# Nanobody variants against a YbjN domain-containing protein from Prevotella

Target sequence: MTNVDLMKEFLSSQGFKYEQDEDNDIFFKYQMRNFIFMGSDNDETFLRLVMPGVFDVTEDNRAGVLEATNAVSVSMKVVKATIVNDNVWLSAELLIDSTPVFDDIIPRVLDILLAAQQEFYKQIN

Starting nanobody, numbered sequentially along the chain: QVQLVETGGGLVQTGGSLRLSCKASGRTFRLKAMGWFRQAPGKERDFVAKISVSDGTTTYADSVKGRFTISRDNASNMVYLLMNNLKPEDTAVYYCAASDISRSGLRRPLLYGYWGQGTQVTVSS

In silico complex, binder last:
């Protein structure tokens, strides 16, 4: 089974609605927030789970946003905070073994990303 | 930091044609894709077409394939949607959109960070 297959099985088993695109990315909501499982990476040795677009970046706030994204990346394990599409994206990127247990991994990663969003909001004021 | 402005909407009879235009201005050097979405009353925003900035590769929704053509002016930040053989079901507000993401799919509004105000297209029977 591929990581995309395991992710779809996890989401179905938890009763989550999801949509898969032609690049094998999986789009779903968790606690009313958007997540993307990046199947398009096509690398079975790691997984990447993303919260897209958590904060708008403007010319006036860009310097403060960069400081806040750096603070999140320094203080949180696993998480990258970056600017994409003039918005802050939070990404969790994990190397995994050949028999990953998604029932253990995915809930933890979702919680880490939600905590990172809260930390970002704290840093940006 | 990226502004998108659509023009060219209007009222047209079934079987007619329109050309929509979208000008991108501001910090456009990071844009990897530009495209069009549409939203009919009471419906979700649906993908219409996109064009890759780097190589001009185009993608179309099945419902418009063969009737609509997306193109980009290499010397400008202009993208166009030529709509031929228009049908009443093409009636919608058409939105220009752009993204810093380079991918073959890119059909989801969630993957686009920059949006125009929209231009109304109405196709009468």
């Amino acid at each position: 089974m591929t990581n995309v297959d395991l992710m779809k099985e996890f989401l179905s088993s938890q009763g989550f609605k999801y949509e898969q695109d032609e690049d094998n990315d999986i789009f779903f909501k968790y606690q009313m927030r958007n997540f993307i499982f990046m199947g398009s990476d096509n690398d079975e040795t790691f997984l990447r789970l993303v919260m897209p677009g958590v904060f708008d970046v403007t010319e006036d706030n860009r310097a403060g946003v960069l400081e806040a994204t750096n603070a999140v990346s320094v203080s949180m394990k696993v998480v990258k905070a970056t600017i994409v599409n003039d918005n802050v994206w939070l990404s969790a990127e994990l190397l995994i073994d050949s028999t990953p247990v998604f029932d253990d991994i995915i809930p933890r990663v979702l919680d880490i990303l939600l905590a990172a969003q809260q930390e970002f909001y704290k840093q940006i004021n | 930091q990226v502004q998108l402005v659509e023009t060219g909407g209007g009222l047209v009879q079934t079987g007619g044609s329109l050309r929509l235009s979208c000008k991108a201005s501001g910090r456009t050097f990071r844009l990897k894709a530009m495209g069009w979405f549409r939203q009919a009353p009471g419906k979700e925003r649906d993908f219409v077409a996109k064009i890759s900035v780097s190589d001009g590769t185009t993608t179309y929704a099945d419902s418009v394939k063969g009737r609509f053509t997306i193109s980009r002016d290499n010397a400008s930040n202009m993208v166009y949607l030529l709509m031929n053989n228009l049908k009443p079901e093409d009636t919608a507000v058409y939105y220009c959109a752009a993204s810093d993401i380079s991918r073959s799919g890119l059909r989801r509004p969630l993957l686009y960070g920059y949006w125009g105000q929209g231009t109304q297209v109405t196709v009468s029977s």

All structures and effects on binding described here are inferred by computation, and none has been observed experimentally.

## 1. Leucine 111 to phenylalanine

Replacing leucine 111 with phenylalanine in the nanobody's CDR3 loop is predicted to stabilize the complex. The leucine rests against target Phe27 and makes a backbone hydrogen bond to target Asn85. Phenylalanine keeps both and also reaches Ile36, Met38 and Trp89, so the larger ring probably fills this hydrophobic patch on the target's strands more completely. Nearby polar contacts rearrange too, with binder Arg103 and Arg107 gaining salt bridges to target Asp41 and Asp23, respectively. This variant becomes the running best.

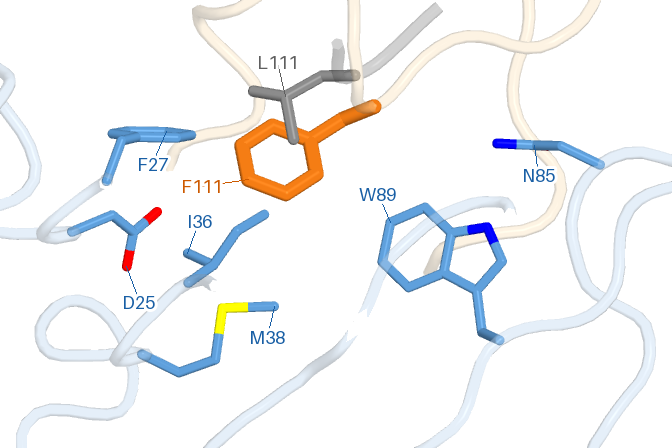
Leucine 111 (old side chain, gray) to phenylalanine (new, orange), with target residues in blue, including Phe27, Ile36, Met38 and Trp89. Throughout, dashed lines are the polar contacts of just the one model drawn; only those that persist from model to model count as bonds in the text.

## 2. Leucine 110 to glutamate

Changing leucine 110 to glutamate leaves predicted binding about the same. The leucine lies against target Phe27, Ile36 and Pro52, whereas glutamate holds on to Phe27 alone. Trading hydrophobic contact for a charge might be expected to cost something, so this neighbor of Phe111 apparently contributes less than its contacts suggest. The running best keeps leucine.

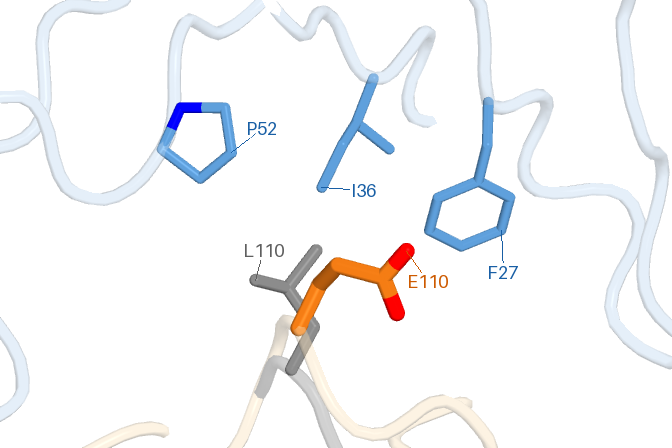
Leucine 110 to glutamate, beside target Phe27, Ile36 and Pro52.

## 3. Arginine 103 to histidine and phenylalanine 111 to methionine

With arginine 103 changed to histidine and phenylalanine 111 to methionine, the nanobody is predicted to bind worse. Arg103 forms salt bridges with target Asp25 and Asp41, hydrogen bonds to Ser40 and leans on Met38; the shorter, mostly neutral histidine only grazes the surface. Methionine retains the backbone bond to target Asn85 and the contact with Trp89, but lets go of Phe27, Ile36 and Met38. Either replacement could be responsible, and neither is kept.

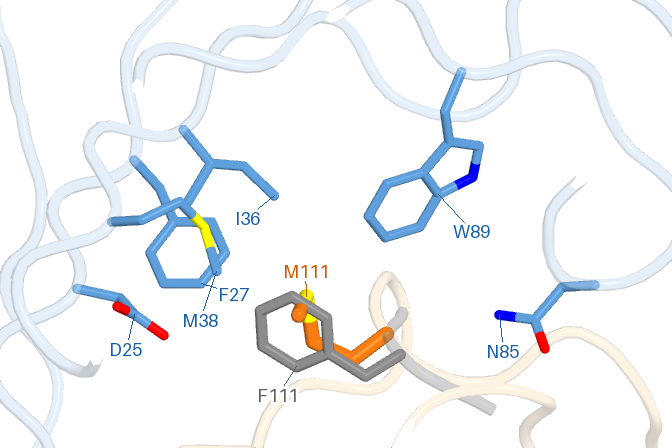
Phenylalanine 111 to methionine, with target Phe27, Ile36, Met38 and Trp89.

## 4. Glycine 113 to threonine

Glycine 113 to threonine gives a large predicted loss. The glycine makes only slight contact with target Asn85, yet with threonine the nanobody cannot be placed reliably on the target, so there are no new contacts to interpret. Glycine fits tight spaces and adopts backbone angles that other residues resist, and CDR3 may need either property here. Glycine stays.

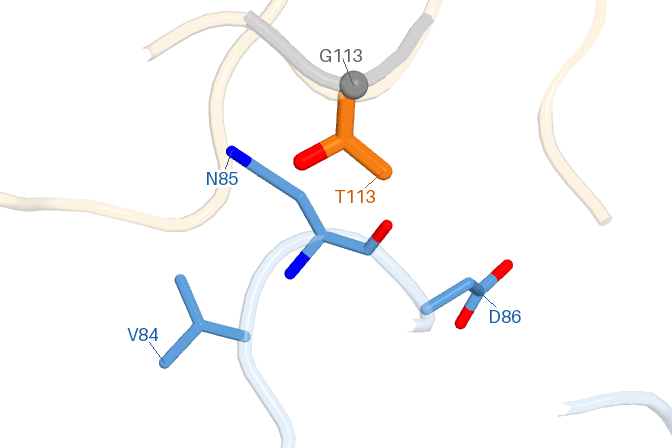
Glycine 113 to threonine, laid onto the earlier design's pose near target Val84, Asn85 and Asp86.

## 5. Leucine 106 to isoleucine and leucine 110 to asparagine

The combination of leucine 106 to isoleucine and leucine 110 to asparagine is disfavored by the calculation. Residue 106 just brushes target Asp23 in either form. Asn110 gives up the leucine's contacts with target Phe27, Ile36 and Pro52 and finds no lasting partner, while binder Ile101 slips off target Val84. Since glutamate is tolerated at 110, lost hydrophobicity alone is an unconvincing explanation, and branching next to the backbone at 106 could also matter. Both leucines remain.

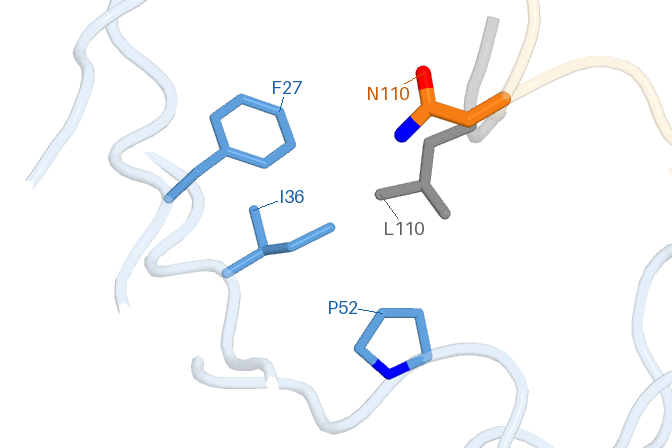
Leucine 110 to asparagine, near target Phe27, Ile36 and Pro52.

## 6. Phenylalanine 111 to serine

With serine in place of phenylalanine 111, the nanobody is predicted to bind far worse. Serine is too small to reach target Phe27, Ile36, Met38 or Trp89, and even the backbone bond to Asn85 disappears. Binder Ile101, Arg103 and Arg107 each lose a contact as well, which suggests that the ring helps seat the rest of the loop. The running best is unchanged.

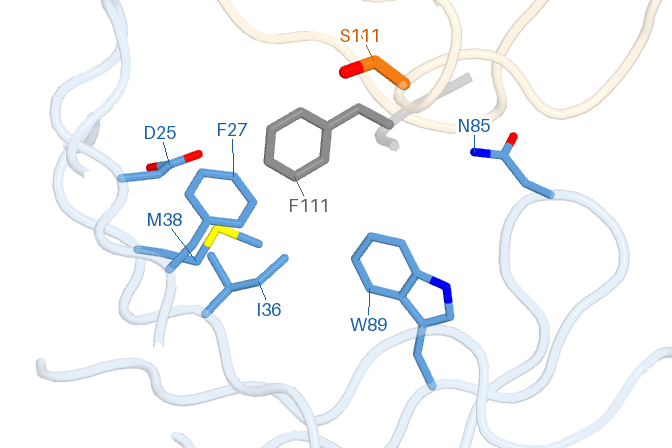
Phenylalanine 111 to serine, with target Phe27, Ile36, Met38, Asn85 and Trp89.

## 7. Phenylalanine 111 to histidine

Turning phenylalanine 111 into histidine is predicted to destabilize the complex. Histidine preserves the backbone bond to target Asn85 and adds a hydrogen bond to Asp25, but loses the hydrophobic contacts. Binder Arg103 also parts from target Ser40 and Asp41. A smaller, polar ring seems a poor substitute on this patch, even when it finds a bonding partner, and phenylalanine is retained.

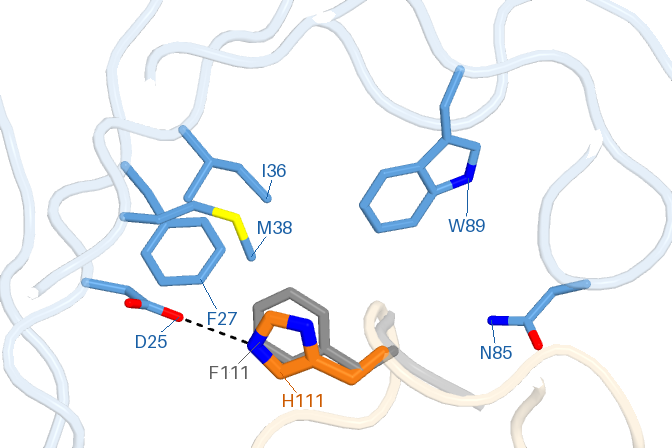
Phenylalanine 111 to histidine, among target Asp25, Phe27, Ile36, Met38 and Trp89.

## 8. Glycine 113 to asparagine

The calculation strongly disfavors glycine 113 to asparagine. Where the glycine sits lightly against target Asn85, asparagine leaves the nanobody without a dependable binding position. Asparagine is unbranched next to the backbone and handles glycine-like angles better than threonine does, so the problem may be having a side chain here at all. The replacement is dropped.

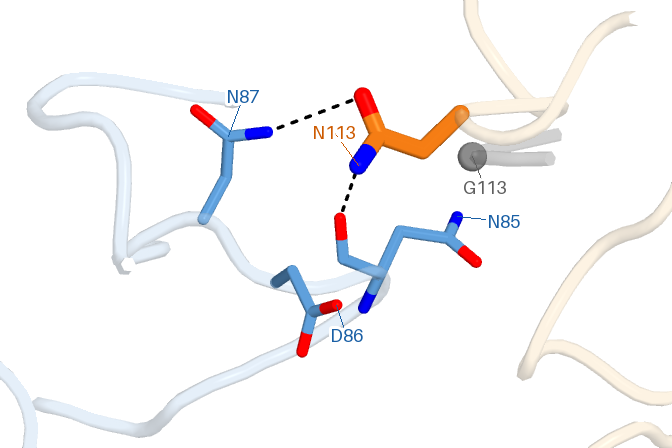
Glycine 113 to asparagine, near target Asn85, Asp86 and Asn87.

## 9. Leucine 110 to phenylalanine

Leucine 110 to phenylalanine makes little difference to predicted binding. The ring keeps the leucine's contacts with target Phe27, Ile36 and Pro52 and extends to Trp89. Elsewhere, binder residues 106 and 107 gain backbone bonds to target Asp23, while Arg103 loses its salt bridge to Asp41. These shifts may cancel, or position 110 may simply be insensitive to added bulk. Leucine stays in the running best.

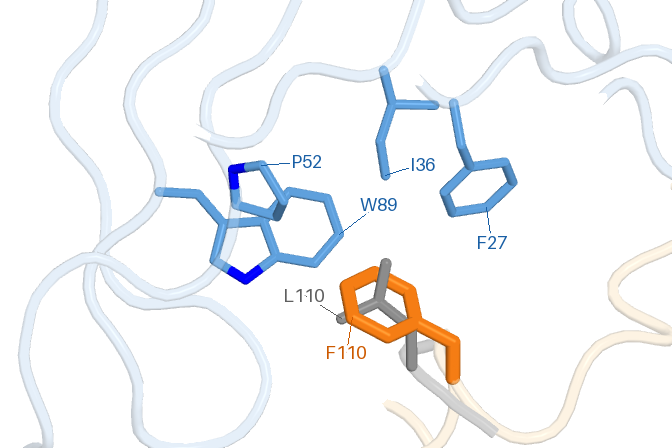
Leucine 110 to phenylalanine, beside target Phe27, Ile36, Pro52 and Trp89.

## 10. Arginine 108 to phenylalanine

Replacing arginine 108 with phenylalanine brings a predicted gain. The arginine forms a salt bridge with target Glu19 and touches Phe27. Phenylalanine gives up the bridge but lies across Glu19, Asp21, Asp25, Ile26, Phe27 and Ile36, while binder Phe111 loses its own contact with Phe27. Acidic residues have nonpolar carbons too, and covering these along with the hydrophobic side chains probably outweighs a salt bridge that must compete with water. This variant is the new running best.

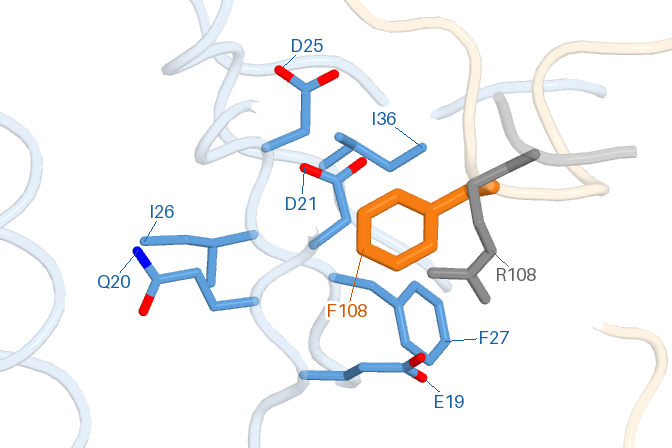
Arginine 108 to phenylalanine, with target Glu19, Asp21, Asp25, Ile26, Phe27 and Ile36.

## 11. Leucine 110 to glutamate

In the Phe108 background, leucine 110 to glutamate is essentially neutral in the calculation. Glutamate stays against target Phe27 and Pro52 but loses the leucine's contacts with Asn34 and Ile36. Binder Arg103 trades a salt bridge to target Asp41 for one to Asp23. The interface again appears to accommodate a charge at 110 without benefiting, and the replacement is not adopted.

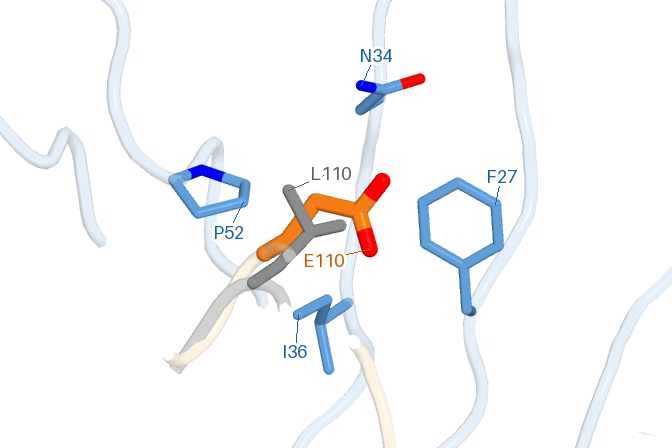
Leucine 110 to glutamate, with target Phe27, Asn34, Ile36 and Pro52.

## 12. Tyrosine 112 to phenylalanine and glycine 113 to arginine

A variant combining tyrosine 112 to phenylalanine with glycine 113 to arginine is predicted to bind much worse. Residue 112 skims target Asn85 before and after. Arg113 goes beyond the glycine's light touch, pressing against Asn85 and hydrogen bonding to its backbone, while binder Tyr114 loses its contact with that residue. The earlier results at 113 make arginine the likelier cause despite its new bond, although the missing hydroxyl at 112 is not tested separately. Neither replacement is carried forward.

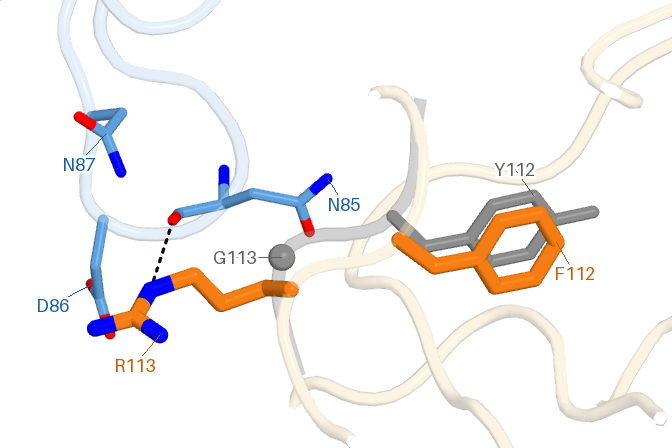
Tyrosine 112 to phenylalanine and glycine 113 to arginine, near target Asn85, Asp86 and Asn87.

## 13. Arginine 103 to glutamine and arginine 107 to tyrosine

Together, arginine 103 to glutamine and arginine 107 to tyrosine are predicted to destabilize the complex greatly. Gln103 loses the salt bridges to target Asp25 and Asp41 and the hydrogen bond to Ser40. Tyr107 still lies along target Asp21, Glu22 and Asp23, but cannot reproduce the arginine's salt bridges to the latter two. Removing positive charge opposite such an acidic surface is a plausible cause, though the loss cannot be divided between the positions. Both arginines stay.

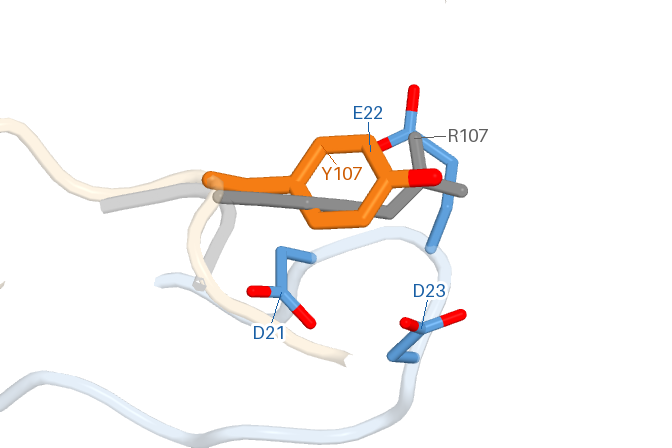
Arginine 107 to tyrosine, beside target Asp21, Glu22 and Asp23.

## 14. Tyrosine 114 to arginine

Tyrosine 114 to arginine results in a predicted loss. The tyrosine rests on target Asn85 and Asp86 and hydrogen bonds to Asp86. Arginine forms a salt bridge with Asp86 and a hydrogen bond with Asn85, which looks reasonable, although binder Ser104 loses a backbone bond to target Ser40. The contacts do not clearly explain the result. The running best keeps tyrosine.

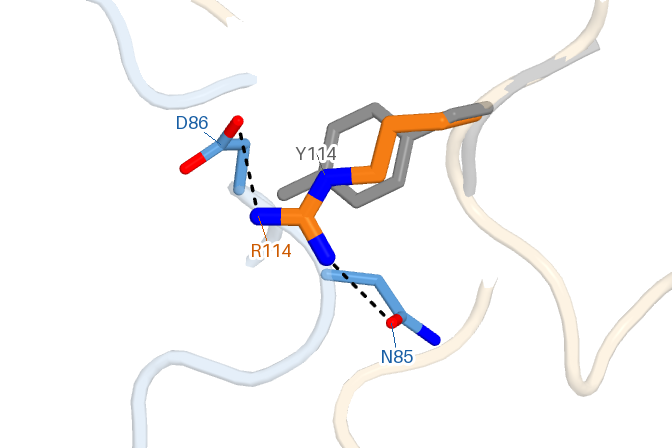
Tyrosine 114 to arginine, next to target Asn85 and Asp86.

## 15. Serine 99 to leucine and serine 104 to lysine

With serine 99 changed to leucine and serine 104 to lysine, the nanobody is predicted to bind better. Leu99 exchanges a hydrogen bond to target Asn85 for nonpolar contact with the same residue. Position 104 gives up its backbone bond to target Ser40, and the lysine settles against Asp23 without forming a salt bridge. Better surface coverage or the added positive charge could help, but neither replacement is isolated. Both enter the running best.

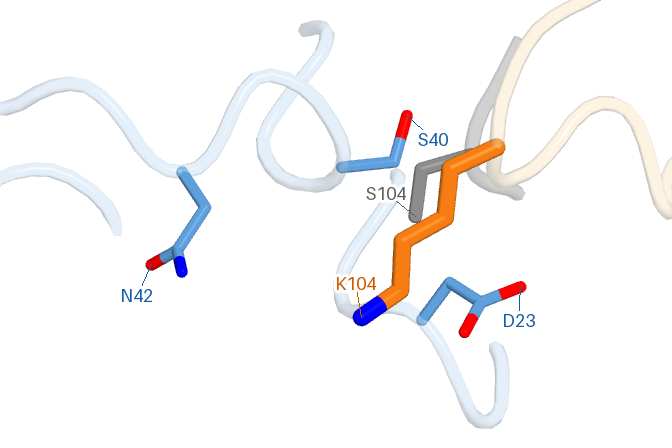
Serine 104 to lysine, with target Asp23, Ser40 and Asn42.

## 16. Lysine 104 to aspartate and tyrosine 114 to asparagine

Predicted binding hardly moves when lysine 104 becomes aspartate and tyrosine 114 becomes asparagine. Asp104 only approaches target Asp23, where the lysine made firmer contact. Asn114 keeps a hydrogen bond to target Asp86 but lacks the ring's contact with Asn85 and Asp86, and the binder's N-terminal Gln1 and Val2 now engage Asp86. Unless opposing effects cancel, neither the positive charge at 104 nor the ring at 114 is essential. The running best stands.

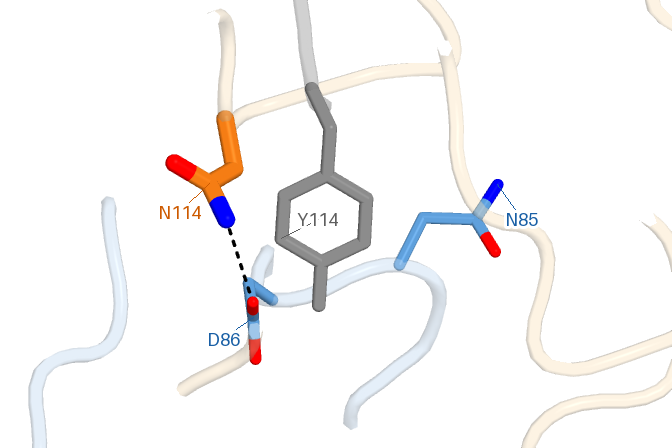
Tyrosine 114 to asparagine, next to target Asn85 and Asp86.

## 17. Leucine 110 to glutamate

With Leu99 and Lys104 in place, leucine 110 to glutamate yields no appreciable predicted change. Glutamate keeps target Phe27 and releases Ile36 and Pro52, and the other contacts hold. The same result in different backgrounds strengthens the inference that this position is permissive. Leucine is retained.

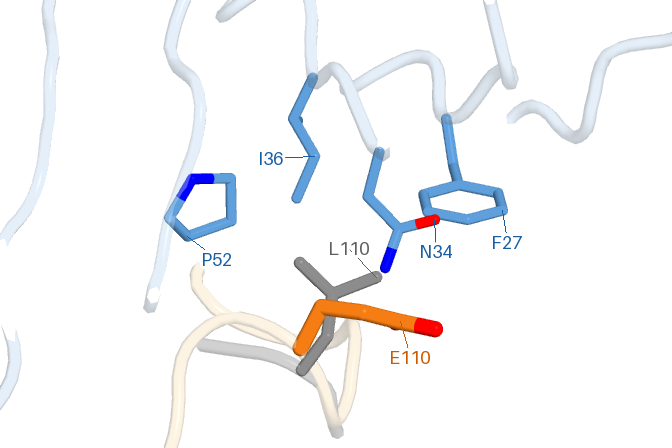
Leucine 110 to glutamate, near target Phe27, Asn34, Ile36 and Pro52.

## 18. Glycine 113 to asparagine

Glycine 113 to asparagine, made in the current running best, produces a large predicted loss. The glycine lies just within reach of target Asn85 and Asn87, and with asparagine the modelled placement of the nanobody is again too uncertain to interpret. The predicted gains elsewhere in CDR3 do not appear to relax the need for glycine, which stays.

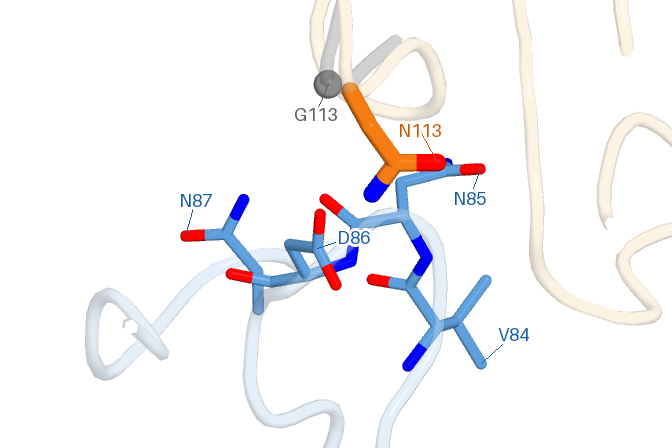
Glycine 113 to asparagine, laid onto the earlier design's pose beside target Asn85, Asp86 and Asn87.

## The best design and what the target wants

The best design overall is variant 15, which carries serine 99 to leucine, serine 104 to lysine, arginine 108 to phenylalanine and leucine 111 to phenylalanine. It is predicted to bind far better than the starting nanobody, and its interface is modelled with confidence.

Final sequence: QVQLVETGGGLVQTGGSLRLSCKASGRTFRLKAMGWFRQAPGKERDFVAKISVSDGTTTYADSVKGRFTISRDNASNMVYLLMNNLKPEDTAVYYCAALDISRKGLRFPLFYGYWGQGTQVTVSS

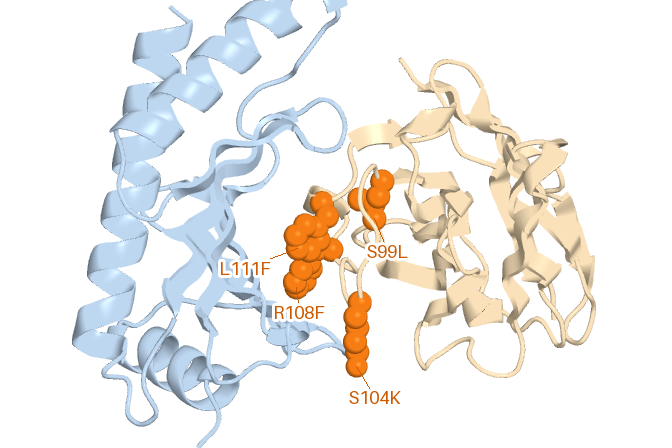
The whole final complex, with the target in pale blue, the binder in pale orange and the side chains that differ from the start as orange spheres.

The predictions favor a CDR3 that lays large hydrophobic rings on the target's strands. Phenylalanine at binder position 111 covers target Ile36, Met38 and Trp89, and phenylalanine at 108 covers Ile26, Phe27 and the adjoining acidic residues. Around them, the calculation supports keeping binder Arg103 and Arg107 opposite target Asp41, Glu22 and Asp23, although these arginines are only replaced alongside other residues. Leu99 and Lys104 are likewise favored as a pair.

Target Asn85 receives backbone hydrogen bonds from binder Asp100 and Phe111, and close by the predictions call for glycine at 113. Position 110 accepts leucine, phenylalanine or glutamate about equally, and at 114 tyrosine is preferred to arginine. The changes to avoid are a small or polar residue at 111, a side chain at 113 and the removal of both arginines at 103 and 107. Adding positive charge is no general remedy on this acidic target, since the calculation prefers an aromatic ring to a salt-bridging arginine at both 108 and 114.